# Shaping a nanobody against a DjlA domain protein

The target is a co-chaperone DjlA N-terminal domain-containing protein from Chitinophagaceae.

Target sequence: MHSLPIETEQEAAVAILFASVLFTGQQLTQAQIEHLSRMLVMSARFRGHSLNDLTRKALSLQAEHGSKKLIEEAAPLVDEEFKETLFAMACEIMTADGKVDEKESEIIAMIAIYLGLSMETMKMILTTYMIRNRWNIQIIERE

Starting nanobody, numbered sequentially rather than by an antibody scheme: DVQLQASGGGSVQAGGSLRLSCVASQNLDNFLQMGWYRQVPGSQRERVALILVPFINYAGSVEGRFTISRDNAKNSIYLQMNNLKPEDSAVYYCRAIGPGGYWGQGTQVTVSS

Co-folded model of the target and the binder:
């Protein structure tokens, strides 16, 4: 048994979200940090948990193990009733610039598989966010 | 690992047609992107046609002439190329992206004036 030190559903969920935005090795932009923060603050699923602590652990685990292993190990810890919502949250942030590149397609498919979502559900959710976000303005941060 | 095998290239006169096929070693249901790329010597590969489920996009230079399709029962994607022009001459590669990303081996298309 080769398990990462992920102890709660909340740790697993935040780990998956950070793994999905950091899969290319790029640093988080300020816009991504703000978007992730808004999604987490607005979700009752994280009530009573320190978002700062969850974020720090997710970042540490992603830096040490990479996105693929982190998603693989975290996905089984996500409660069944939250899996679709978590996938939608990942799609929302990954499609926010209105585009889905090859790396994003790879990680989206991987998350859906490890969460055990049907391919029809995965495609439905992703398509919805691609439609929603295709006209979003891209924000280029400097500094 | 998924293996992709492209075929259907050949020589044809300008205005002619060819159909490329790409057969995968396993089911493509988990693949969000499937596409055809082409490359002339000395240049980078350029994308010609893309399925990004459920959307289809084409390079401007081939729009209206080329059609990408897939047949999940045969684990295959296709590129129907009509009204071929000498500038369509290239090595054509298929690509499929799901839990991992894969390239097929190239198939040569040569269009004579």
């Amino acid at each position: 048994m080769h398990s990462l030190p992920i102890e709660t559903e909340q740790e697993a969920a935040v780990a998956i979200l950070f793994a999905s935005v950091l899969f290319t090795g790029q640093q988080l932009t300020q816009a991504q940090i703000e978007h992730l923060s808004r999604m987490l603050v607005m979700s009752a699923r994280f009530r009573g948990h320190s978002l700062n602590d969850l974020t720090r652990k997710a970042l540490s685990l992603q830096a040490e193990h990479g996105s693929k292993k982190l998603i693989e190990e975290a996905a089984p810890l996500v409660d069944e009733e939250f899996k679709e919502t978590l996938f939608a949250m990942a799609c929302e942030i990954m499609t926010a610039d209105g585009k889905v590149d090859e790396k994003e397609s790879e990680i989206i498919a991987m998350i859906a598989i490890y969460l055990g979502l049907s391919m029809e559900t995965m495609k439905m959710i992703l398509t919805t966010y691609m439609i929603r976000n295709r006209w979003n303005i891209q924000i280029i941060e400097r500094e | 690992d998924v293996q992709l095998q492209a075929s259907g290239g050949g020589s044809v006169q300008a205005g002619g047609s060819l159909r490329l096929s790409c057969v995968a070693s396993q089911n493509l249901d988990n693949f969000l992107q499937m596409g055809w790329y082409r490359q002339v010597p000395g240049s980078q590969r350029e994308r010609v046609a893309l399925i990004l489920v459920p959307f289809i996009n084409y390079a401007g230079s081939v729009e209206g002439r080329f059609t990408i399709s897939r047949d999940n029962a045969k684990n295959s994607i296709y590129l129907q190329m009509n009204n071929l022009k000498p500038e369509d001459s290239a090595v054509y590669y298929c690509r499929a992206i799901g839990p991992g990303g894969y390239w097929g081996q190239g198939t040569q298309v040569t269009v004579s004036s």

Every structure and outcome here comes from a prediction of the interface, and none from a measurement.

## The loops facing target Glu102 and Ser105

Trial 1. What happens when L32V, L52G and I97L alter all three of the nanobody's binding loops?

Prediction: The variant binds more weakly than the starting design, which remains the parent sequence. Binder Leu32, in CDR1, originally lies against target Ser105, Ile108, Ala109, Met122 and Leu126. Leu52 in CDR2 meets target Met130, and Ile97 in CDR3 meets target Glu102, Ser105 and Glu106. Shrinking two leucines may cost hydrophobic contact, but the variant has no reliable pose and the changes cannot be separated.

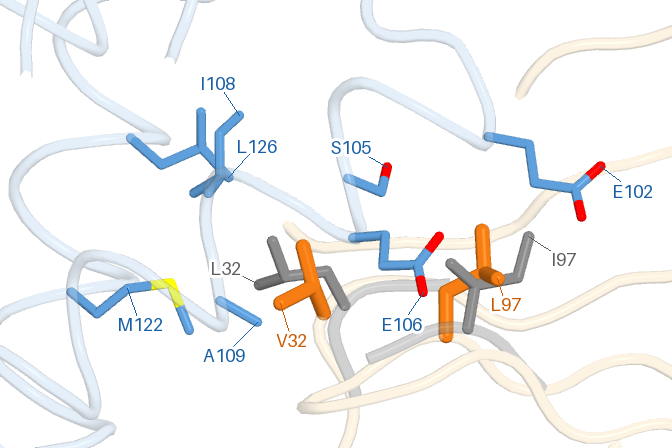
L32V and I97L near target Glu102, Ser105 and Leu126, with old side chains gray, new ones orange and target residues blue. Here and below, any dashes link polar atoms that lie close in one sampled model; some don't hold up in repeat predictions, and the text doesn't count them.

Trial 2. What does Q33W do in CDR1?

Prediction: Binding is expected to weaken, so the change is dropped. Binder Gln33 hydrogen-bonds to target Ser105 and the backbone of target Val100 and Asp101. Tryptophan cannot reproduce that amide's bonding pattern, which may matter in this sequence, though the model leaves the ring's position uncertain.

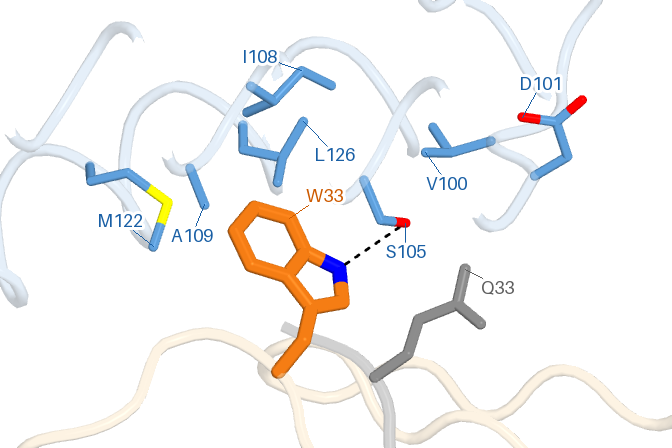
Q33W beside target Val100, Asp101 and Ser105.

Trial 3. How does the design respond to R95S in CDR3?

Prediction: It is modelled to bind more weakly, and Arg95 stays. This binder arginine rests against target Glu102 and forms a salt bridge with it. Short, neutral serine cannot supply that pairing, a plausible reason why no dependable complex emerges.

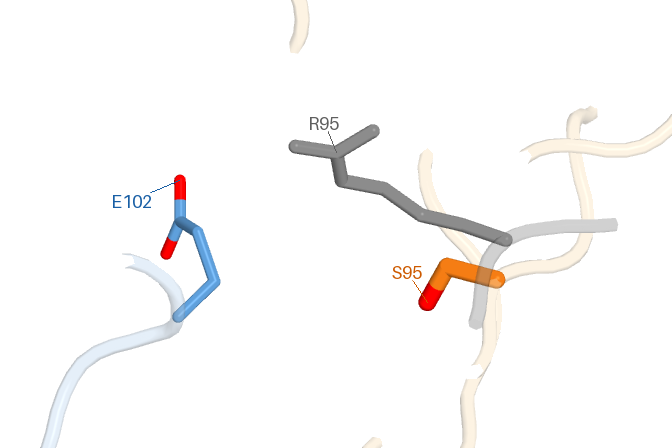
R95S with target Glu102.

Trial 4. What if Q33W comes with M34L in CDR1 and V53I in CDR2?

Prediction: The combination is computed to bind more tightly, and all three changes enter the parent sequence. Binder Trp33 gives up glutamine's hydrogen bonds and lies against target Asp101, Glu102 and Ser105. Ile53 touches target Lys123 as valine did, while Leu34, like methionine, makes no lasting contact. Elsewhere, binder Pro99 gains contact with target Ala109, and Arg95 loses its packing against target Glu102.

Since Q33W alone fares worse, one or both companions make the difference. They may adjust the loops around the large ring, but the contacts do not show how.

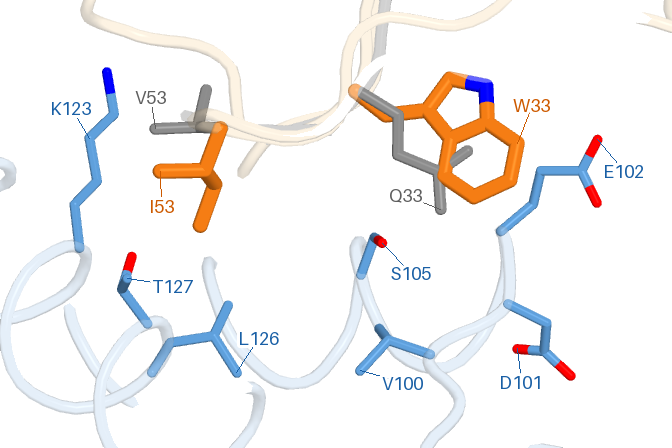
Q33W and V53I with target Asp101, Glu102, Ser105 and Lys123.

## The helical surface around target Ala109 and Met122

Trial 5. What follows from G98S in CDR3?

Prediction: Binding is modelled as far weaker, so glycine is retained. Binder Gly98 only grazes target Ser105, Glu106 and Ala109, and the serine variant cannot be placed with confidence. There may be little room for a side chain, or the loop may need glycine's unusual backbone angles.

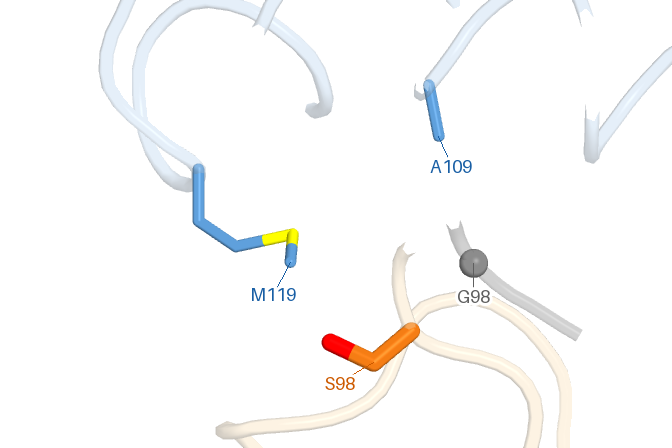
G98S near target Ala109 and Met119.

Trial 6. How do L32H in CDR1 and N57E in CDR2 fare together?

Prediction: This design is expected to bind more tightly, and both changes are carried forward. Binder His32 keeps leucine's contacts with target Met122 and Leu126, loses those with Ile108 and Lys123, and adds hydrogen bonds to the side chain and backbone of target Ser105. A flat, polar ring seems well suited to a spot where a hydroxyl borders hydrophobic residues.

Binder Trp33 also reaches target Val100, and Ile53 gains a backbone hydrogen bond to target Thr127. Binder Arg95 trades its salt bridge with target Glu102 for packing, while Pro99 leaves target Ala109. Position 57 has no persistent contact before or after, so His32 is the likelier contributor, although the trial does not isolate it.

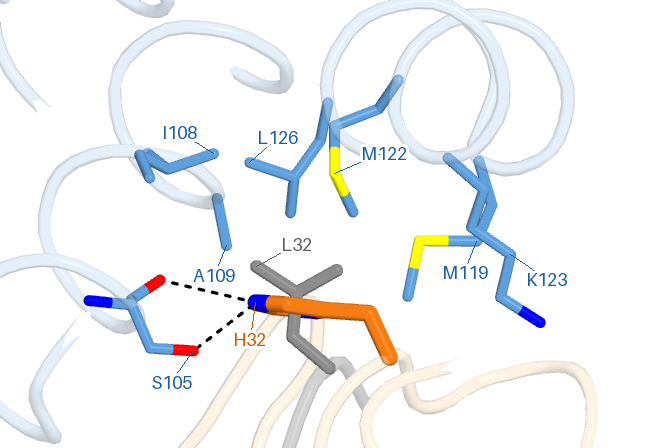
L32H among target Ser105, Met122 and Leu126.

## The edges and center of the binding face

Trial 7. What is the effect of D29S and F31Y in CDR1, with F55H in CDR2?

Prediction: The variant is computed to bind far more weakly and is set aside. In the parent sequence, Asp29 has a backbone hydrogen bond to target Lys123, Phe31 brushes target Met119 and Lys123, and Phe55 rests on target Met130, Ile131 and Arg134. Histidine may cover that largely hydrophobic patch poorly, but with three changes and no trustworthy pose, the cause stays open.

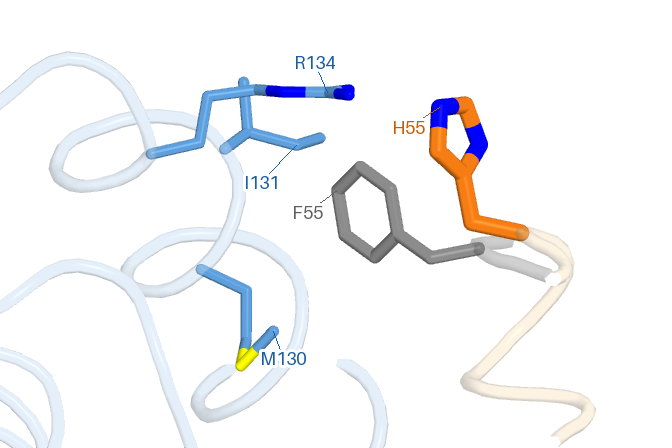
F55H near target Met130, Ile131 and Arg134, with the variant laid onto the parent's pose.

Trial 8. What about two methionines in CDR3, G98M and P99M?

Prediction: Much weaker binding is expected, and neither is kept. Binder Gly98 now skims target Ala109 and Met119, while Pro99 sits against target Ile113 and Met119. The variant finds no convincing placement. Although methionine is hydrophobic, replacing both glycine and proline could undo the loop's shape, consistent with the result for G98S.

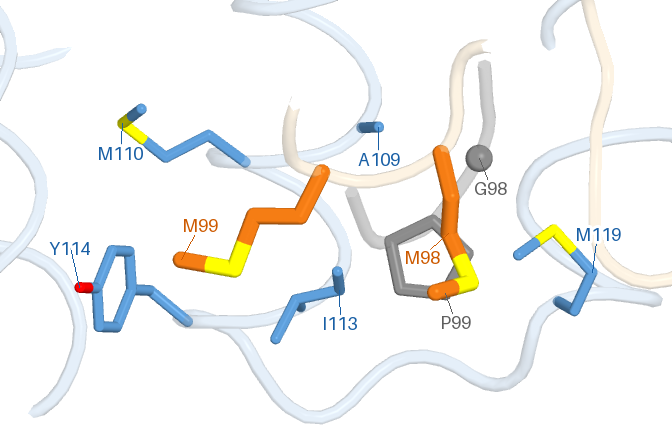
G98M and P99M facing target Ala109, Ile113 and Met119.

Trial 9. Where do H32S and R95N take the design?

Prediction: It is modelled to bind far more weakly, leaving the parent sequence unchanged. Binder His32 combines hydrogen bonds to target Ser105 with hydrophobic contact, and Arg95 now touches target Glu102 while forming a salt bridge with Glu106. The new contacts are unresolved, but serine lacks the ring and asparagine lacks the charge, so either could be costly.

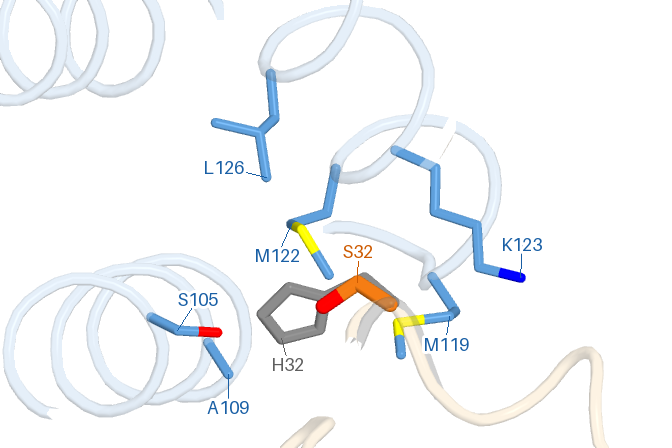
H32S overlaid on the parent's pose, near target Ser105, Met122 and Leu126.

Trial 10. What comes of combining D29Y, W33R and P99A?

Prediction: Computed binding falls sharply, and all three are discarded. Binder Trp33 spans target Val100, Asp101, Glu102 and Ser105. Arginine might seem a natural partner for those acids, yet no credible arrangement appears. The variant also alters Asp29 at target Lys123 and Pro99 at target Ile113 and Met119, so arginine cannot be blamed alone.

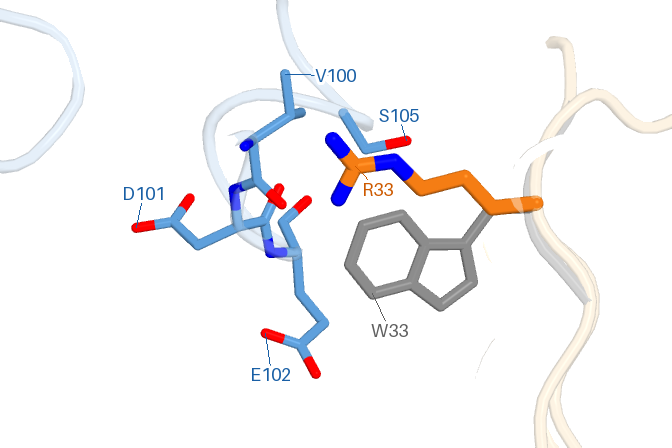
W33R overlaid on the parent's pose, beside target Val100, Asp101, Glu102 and Ser105.

Trial 11. What does D29Q do by itself?

Prediction: The nanobody is expected to bind far more weakly, so it keeps Asp29. That residue's hydrogen bond to target Lys123 involves backbone, and the variant's pose is uncertain, so contacts do not fully explain the loss. Aspartate may attract the lysine or steady CDR1. Either idea fits the serine and tyrosine variants too.

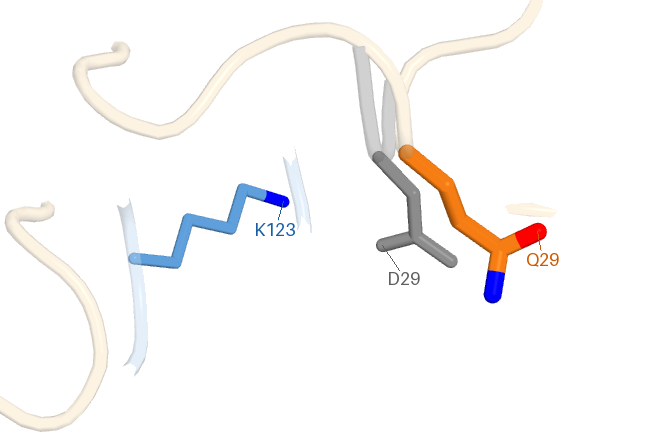
D29Q overlaid on the parent's pose, next to target Lys123.

Trial 12. How does exchanging two phenylalanines, F31A and F55L, play out?

Prediction: Modelled binding is much weaker, and both rings stay. Binder Phe55 covers target Met130, Ile131 and Arg134, where leucine would offer less surface. Phe31 makes only glancing contact but could support CDR1 internally. No well-defined complex is available to distinguish these explanations.

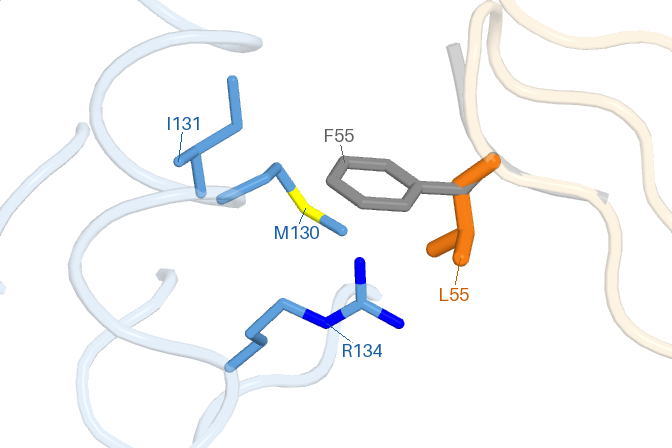
F55L overlaid on the parent's pose, against target Met130, Ile131 and Arg134.

## The acidic patch at target Asp101 and Glu102

Trial 13. What happens with W33K and I97L?

Prediction: The pair is computed to bind far more weakly and is not adopted. Binder Trp33 and Ile97 both press against target Glu102 and Ser105, with Ile97 also reaching Glu106. Removing the ring and shifting the neighboring side chain's branch point may disrupt this shared surface, though the model cannot settle on a pose.

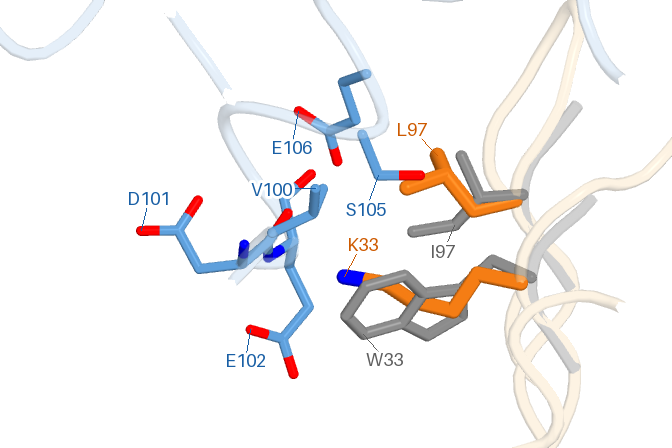
W33K and I97L overlaid on the parent's pose, near target Asp101, Glu102, Ser105 and Glu106.

Trial 14. And W33K alone?

Prediction: Far weaker binding is again expected, and Trp33 remains. Lysine is therefore enough to cause a large loss without I97L. Its contacts cannot be assigned, but a flexible positive chain apparently does not replace the broad ring lying across target Val100, Asp101, Glu102 and Ser105.

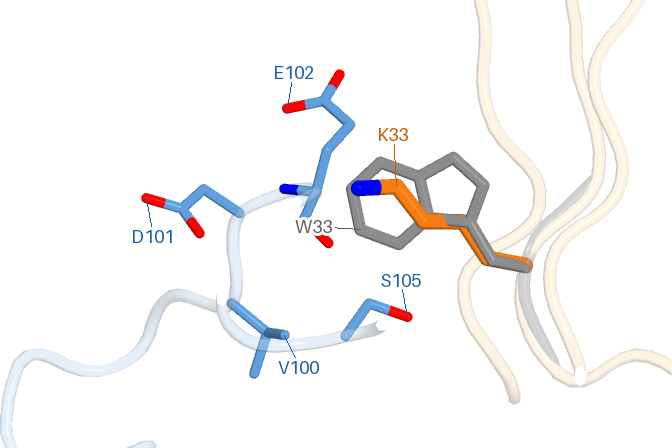
W33K overlaid on the parent's pose, with target Val100, Asp101, Glu102 and Ser105.

## CDR2 beside target Thr127

Trial 15. What does P54K bring to CDR2?

Prediction: The design is modelled to bind far more tightly, and the change is kept. Binder Pro54 rests on target Thr127, whereas Lys54 only skirts Thr127 and Ile131. The added contacts lie elsewhere: binder His32 packs against target Ser105, and Ile53 against target Lys123 and Leu126, although it loses its backbone hydrogen bond to Thr127. Lysine forms no salt bridge with the target, so removing proline's constraint may simply let other residues settle more closely.

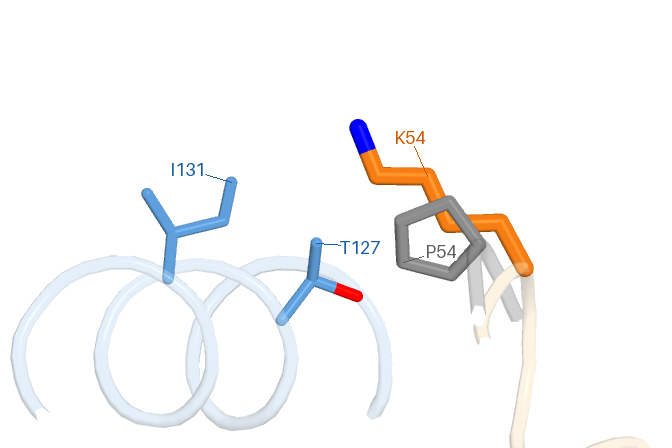
P54K beside target Thr127 and Ile131.

## The whole interface

The best design comes from trial 15. It carries L32H, Q33W, M34L, V53I, P54K and N57E, and is predicted to bind far more tightly than the starting nanobody, with a confidently modelled interface.

Final sequence: DVQLQASGGGSVQAGGSLRLSCVASQNLDNFHWLGWYRQVPGSQRERVALILIKFIEYAGSVEGRFTISRDNAKNSIYLQMNNLKPEDSAVYYCRAIGPGGYWGQGTQVTVSS

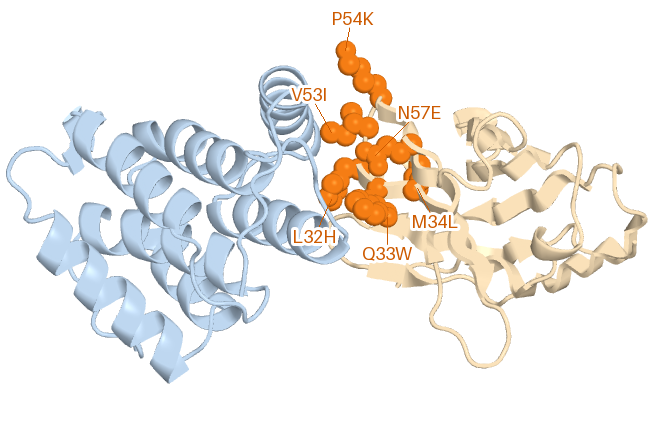
The final complex, with the target pale blue, the binder pale orange and side chains that differ from the start as orange spheres.

Around target Ser105, the predictions favor a hydrogen-bonding ring at binder position 32 and a broad aromatic at 33, the latter in company with Leu34 and Ile53. The target's acids find specific partners: Glu102 pairs with framework Arg47 and hydrogen-bonds to framework Tyr37, while Glu106 pairs with binder Arg95, and binder Ile97 lies against both.

Along the target helices, the predictions favor hydrophobic binder residues: Leu52 and Phe55 around target Met130, Ile53 on target Lys123 and Leu126, and Pro99 on target Ile113 and Met119. They also favor keeping binder Asp29 beside target Lys123, and lysine over proline at 54. They argue against adding a side chain at 98, shortening Arg95 to a neutral residue, replacing Phe31 and Phe55 together, or placing a positive charge at 33 merely because acids lie nearby.